# Side-chain substitutions in a minibinder against a DUF2283 protein

A tryptophan is the only helical residue in a site otherwise built from strands and loops on the target, a DUF2283 domain-containing protein from a Solirubrobacterales bacterium. Facing it is a helical minibinder of 91 residues. All structures and binding outcomes here are computed, and none has been measured.

Target sequence: MSVTVADIEFAQHHYDDRGDVLYLSVDGYDGHAPSPHADATPEGHGIEWDDKWRVIAMTLVNFKWLIERDGELRITWPDGHVTRDEPFRVLAAAA

Starting binder sequence: MTLEELLEIMRDKLLEYGKAEEIVDKILDELLEEHEEELEEIVENIKKNPALLNKIVIFVMFIASLIDIGGSSIDIQRIIDFAKYFFGVNQ

The predicted pose of the binder on its target:
């Protein structure tokens, strides 16, 4: 089942409950593979892009902890815009 | 690239991100003492696929985030488990 974050559709998601990390990846991306570009947000989350600067993966750290603390999961993107996406609370409840 | 170089990159970035030197050194020392073989496998993977080093910032920020919420009581196994998954090291 796919998950949409900031209008990006991720074909795959995996929550590691021991690490409290939600991994998101687009169709056709092996989340273990090298990425041409990677960065971390101020919140500590990872973003990976392909060689054409399309987002291919995200690593959302302290996922349930942050939702419990803040009521939402804030992502500050490199261009400065912020998303506060409602679907994360649903994913946290289902995980 | 060597394991010593990887650890120094990680140390430098954690300090740049404002984490206490005492805590950073404790974590890196424990990783080396308990998980040297896994760290060497990560180094070998980066040597085979240098673009994997681009992802080091995410690994460092994962550690930094654990320090922020857990302080000095960090579960080292969580750190190495994340790194093995993230850098494609098979168990």
């Amino acid at each position: 089942m796919s998950v949409t974050v900031a209008d990006i559709e991720f074909a795959q998601h995996h929550y590691d409950d021991r690490g409290d990390v939600l991994y998101l990846s687009v169709d056709g991306y092996d989340g273990h593979a090298p990425s041409p570009h990677a960065d971390a947000t101020p919140e500590g989350h990872g973003i990976e892009w392909d060689d054409k600067w399309r987002v291919i993966a995200m690593t959302l750290v302290n996922f349930k902890w942050l939702i419990e603390r803040d009521g939402e999961l804030r992502i500050t993107w490199p261009d400065g815009h912020v998303t506060r996406d409602e679907p994360f609370r649903v994913l946290a409840a289902a995980a | 690239m060597t394991l010593e170089e990887l650890l120094e990159i990680m140390r430098d970035k954690l300090l740049e991100y404002g984490k206490a030197e005492e805590i950073v050194d404790k974590i890196l020392d424990e990783l080396l003492e308990e998980h040297e073989e896994e760290l060497e496998e990560i180094v070998e993977n980066i040597k085979k696929n240098p673009a994997l080093l681009n992802k080091i910032v995410i690994f460092v920020m994962f550690i930094a985030s654990l320090i922020d919420i857990g302080g000095s009581s960090i579960d080292i196994q969580r750190i190495i488990d994340f790194a093995k998954y993230f850098f494609g090291v098979n168990q």

Each design is made from the template, the best sequence so far, and compared with it. Substitutions are always in the binder, and target residues are labelled as such.

(1) In the F62R/F87H variant, predicted recognition of the target is far poorer than in the template. F62, on helix 3, rests against target V21 and V61, while F87, on helix 4, only grazes target H32. The variant cannot be placed reliably. A charge forced against two valines is a likely cause, although the two substitutions are not separated.

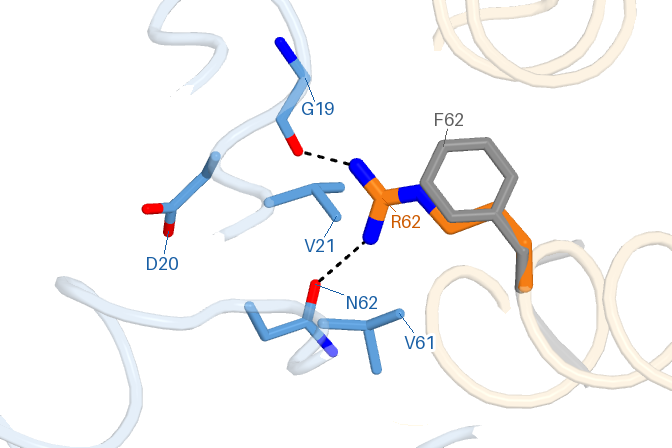
F62R beside target V21, V61 and N62, with the old side chain gray, the new one orange and target residues blue. Throughout, dashed lines are the polar contacts of just the one model drawn; some don't hold up in repeat predictions, and the text doesn't count them.

(2) Engagement of the target by the I58D variant is predicted to wane sharply. I58, on helix 3, covers target A38, G46, E48 and T59, and without it no dependable complex emerges. Aspartate probably removes nonpolar packing while bringing a like charge toward target E48.

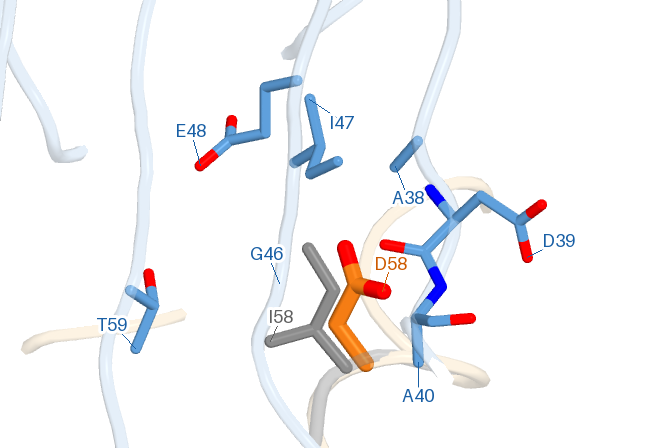
I58D, overlaid on the template's pose, among target A38, G46, E48 and T59.

(3) For V57Q, modelled binding is much weaker than that of the template. This helix 3 valine lies against target A38 and D39. Glutamine instead hydrogen-bonds to target D39, while binder Y85 loses its contacts with target H32 and binder K55 its packing against target E48. The new bond appears to be poor compensation for the disturbed fit.

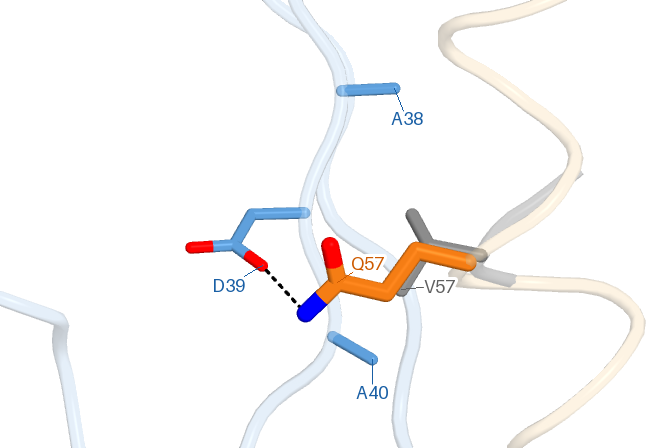
V57Q next to target A38, D39 and A40.

(4) Owing to F82W, the complex is expected to weaken greatly. F82, on helix 4, nestles among target V21, Y23 and T59, whereas the variant has no convincing docked arrangement. The larger indole may not fit this space.

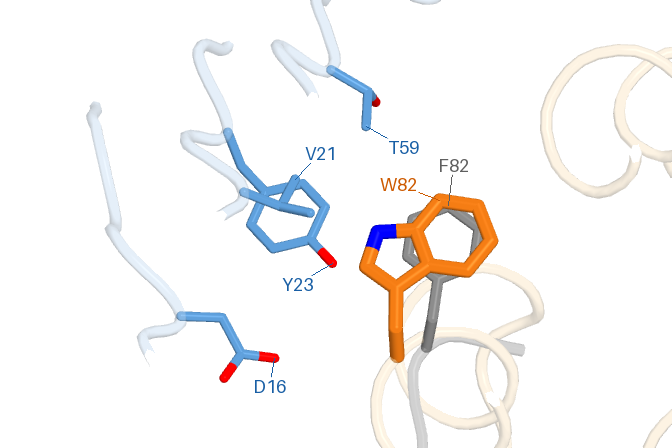
F82W with target D16, V21, Y23 and T59.

(5) The sequence containing F82L is predicted to bind about as tightly as the template. Leucine retains only the contact with target Y23, and binder F86 takes over from I58 against target T59. A smaller hydrophobic residue thus seems tolerable, but the template keeps phenylalanine.

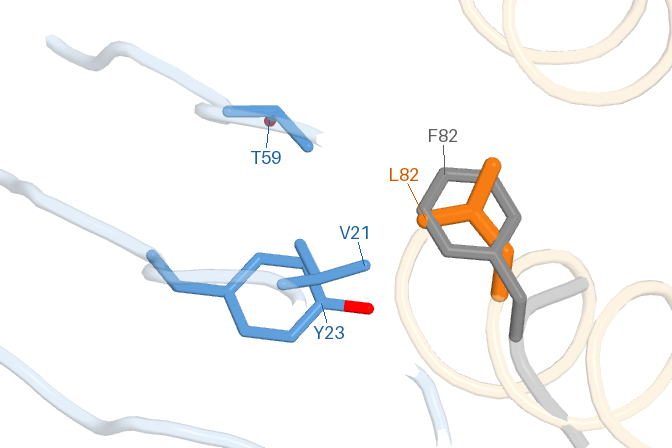
F82L facing target V21, Y23 and T59.

(6) In the M61Q variant, computed recognition is poorer than in the template. Both side chains reach from helix 3 to target A40 and G44, but binder K55 and I58 lose some contacts nearby. An amide may suit this small-residue surface less well than a longer nonpolar stretch of side chain.

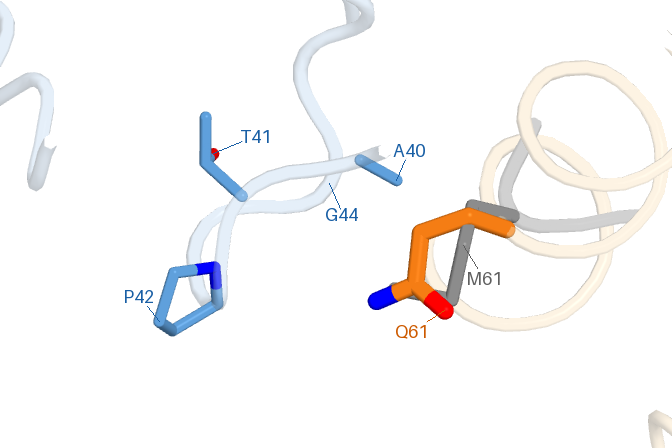
M61Q near target A40, P42 and G44.

(7) Engagement by the L66R/I69N variant falls steeply in the prediction. On helix 3, R66 forms a hydrogen bond to target N62, which leucine only brushed. N69, however, gives up the isoleucine's packing against target N62 and W65, and binder Y85 parts from target H32. Uncovering the tryptophan may be costly, but either substitution could be responsible.

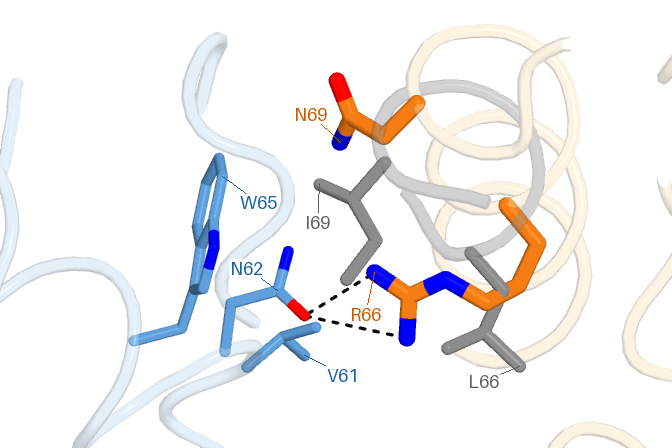
L66R/I69N alongside target V61, N62 and W65.

(8) For D81R, predicted binding is stronger than that of the template. The helix 4 aspartate has no lasting partner, whereas arginine forms a salt bridge with target D16 and lies along target R18 despite their like charges. Elsewhere, the binder trades contacts with target P34 and P36 for hydrogen bonds to target H32 and Y29. The new charge pair plausibly explains the gain, and D81R enters the template.

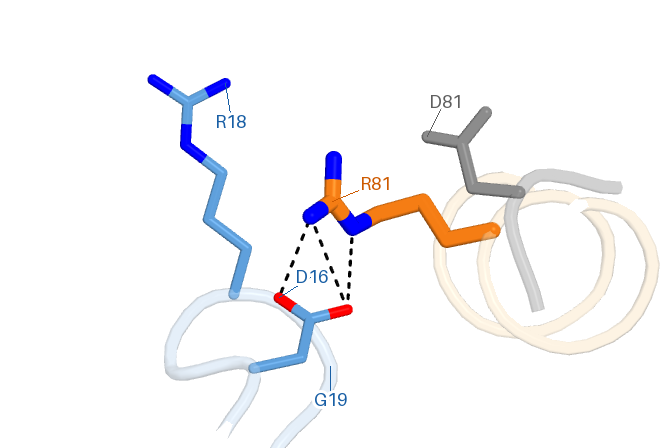
D81R with target D16, R18 and G19.

(9) Owing to R81K/F82R, the modelled complex weakens severely. The template has R81 paired with target D16 and F82 set against target V21, Y23 and T59, but the variant yields no trustworthy placement. Since lysine conserves the charge, arginine in the hydrophobic position is the likelier cause, although neither is tested alone.

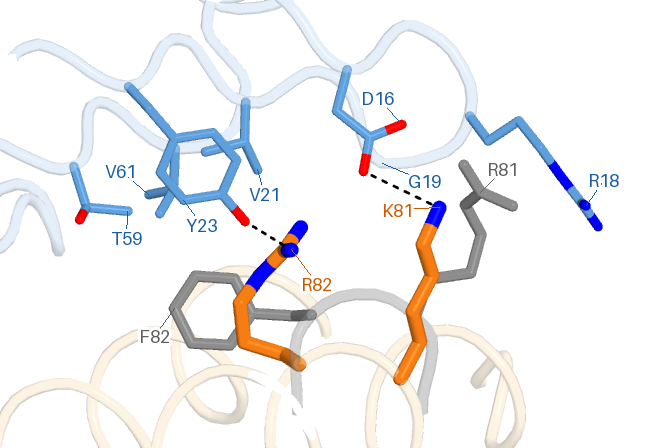
R81K/F82R among target D16, R18, V21, Y23 and T59.

(10) The sequence containing M61K is predicted to bind more tightly, and it becomes the template. Lysine touches target A40, P42 and G44 just as methionine does, so the contacts do not explain the gain. Its methylene chain may preserve packing better than glutamine does, with its charge complementing an acidic neighborhood that includes target E43.

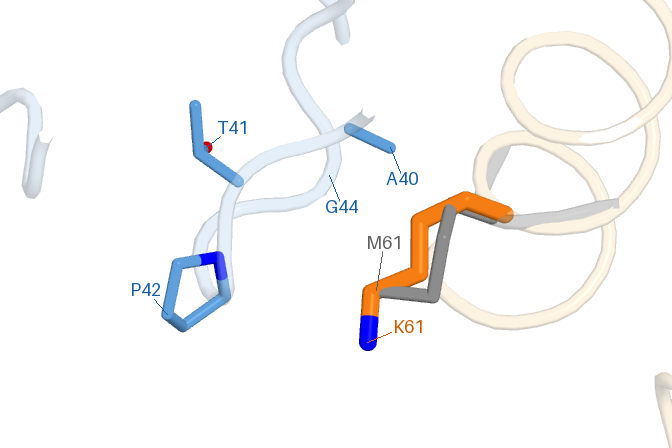
M61K over target A40, P42 and G44.

(11) In the F62Y variant, predicted recognition roughly equals that of the template. The ring still meets target V21 and V61, and its hydroxyl adds a hydrogen bond to the backbone of target G19. That bond may merely repay the cost of removing water from the hydroxyl. F62 stays.

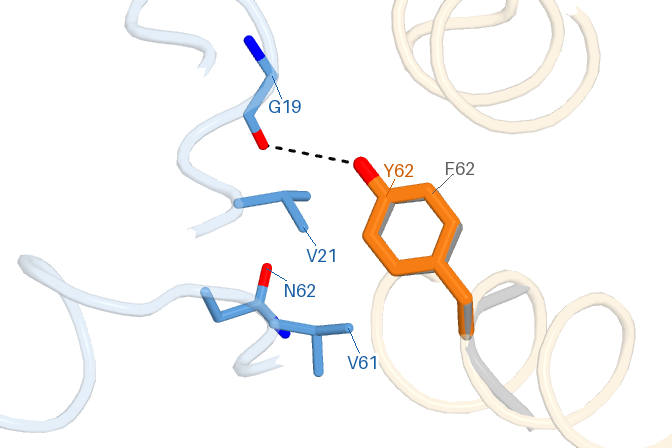
F62Y beside target G19, V21 and V61.

(12) Engagement by the R78H variant is computed to drop markedly. From helix 4, R78 lies against target G19 and hydrogen-bonds both to its backbone and to target N62. Histidine replaces these interactions with a bond to the backbone of target R18, and is probably too short to bridge the two loops.

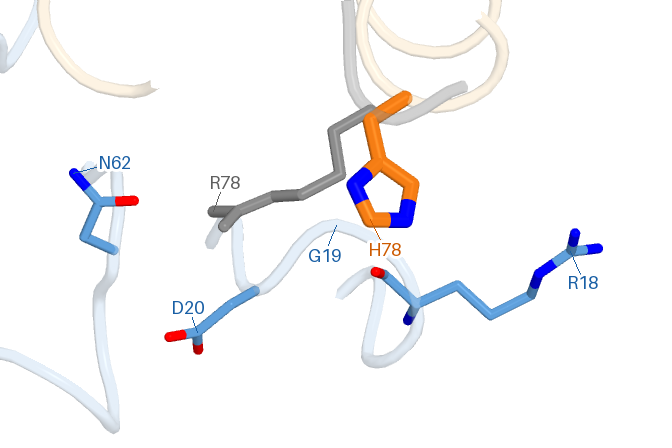
R78H near target R18, G19 and N62.

(13) For K55A, expected binding is far weaker than that of the template. K55, on helix 3, forms a salt bridge with target E48, hydrogen-bonds to the backbone of target G31 and leans on target S35. The variant finds no well-defined position, suggesting that lysine's reach and charge anchor this end of the interface.

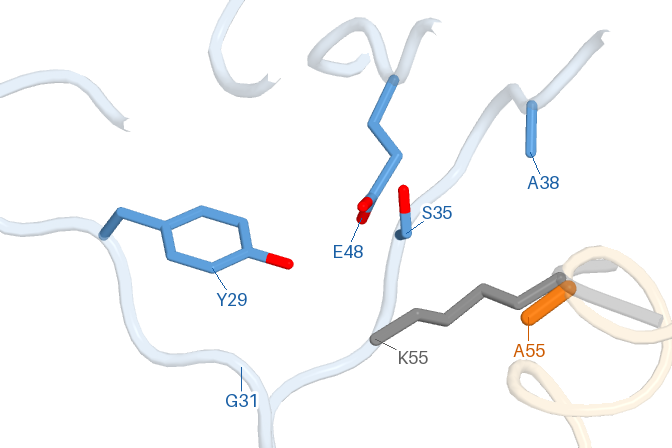
K55A, overlaid on the template's pose, with target Y29, G31, S35 and E48.

(14) Owing to N49R/F86H, the predicted complex strengthens, and both substitutions are carried forward. In a binder loop, R49 keeps the asparagine's hydrogen bond to the backbone of target H32. On helix 4, H86 hydrogen-bonds to target T59, which phenylalanine scarcely reached, while binder F82 exchanges target Y23 for target V61. The histidine bond is an attractive explanation, but its contribution is not isolated.

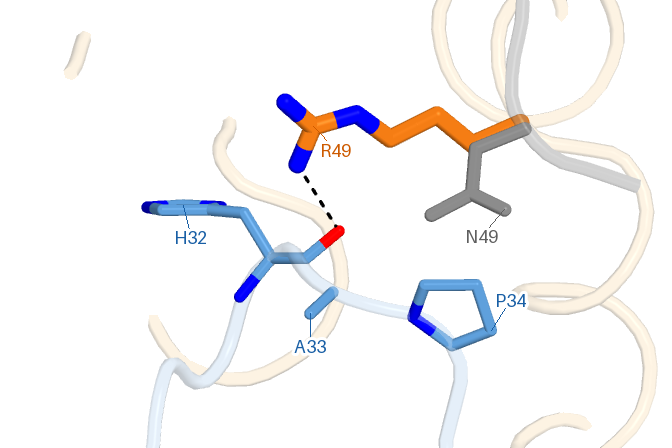
N49R beside target H32, A33 and P34.

(15) The sequence containing R49Q is modelled to bind with essentially unchanged tightness. Glutamine gives up the backbone bond to target H32 and settles against target P34. Arginine therefore appears dispensable at this loop position, although it remains in the template.

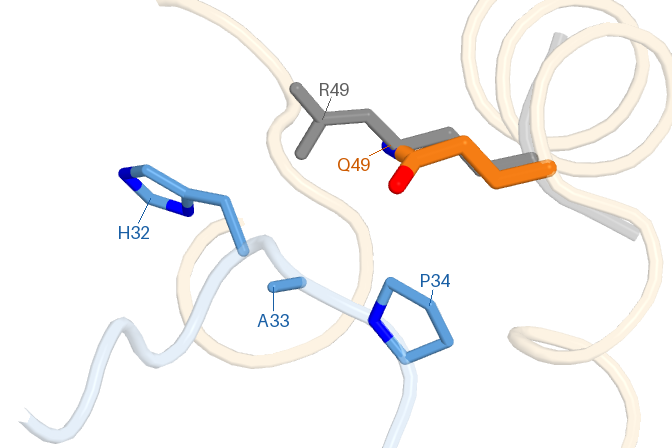
R49Q next to target H32, A33 and P34.

(16) In the S65T variant, predicted recognition is on par with the template. Both hydroxyl side chains hydrogen-bond from helix 3 to target N62, and the added methyl group seems to bring no net benefit. Serine is retained.

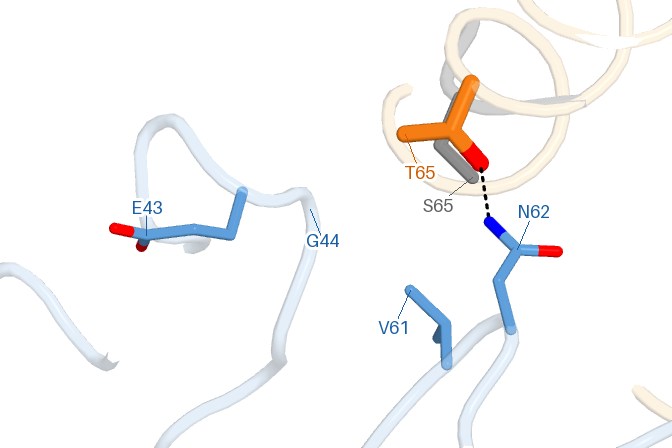
S65T with target E43, G44, V61 and N62.

The best sequence is design 14, which carries N49R/M61K/D81R/F86H and is predicted to bind far better than the starting binder.

Final binder sequence: MTLEELLEIMRDKLLEYGKAEEIVDKILDELLEEHEEELEEIVENIKKRPALLNKIVIFVKFIASLIDIGGSSIDIQRIIRFAKYHFGVNQ

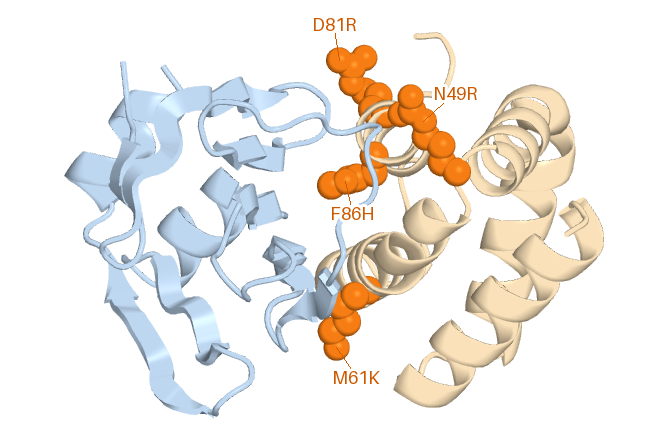
The final complex, with the target pale blue, the binder pale orange and the side chains of N49R/M61K/D81R/F86H as orange spheres.

The predictions favor a nonpolar center on binder helices 3 and 4, with V57 and I58 against the target's strands, an aromatic ring at position 62 over target V21 and V61, and phenylalanine or leucine at position 82. Around this center they favor long basic side chains: K55 for target E48, R78 between target G19 and N62, R81 for target D16, and K61 over target A40, P42 and G44. I69 on target W65 and H86 at target T59 also appear useful, though on the evidence of paired substitutions only. Positions 49 and 65 allow some latitude.

The same predictions argue against shortening K55 or R78, enlarging F82 to tryptophan, placing glutamine at position 57 or 61, and introducing charge at position 58 and probably at 62 or 82. An added hydrogen bond is not expected to help when it comes at the expense of existing packing.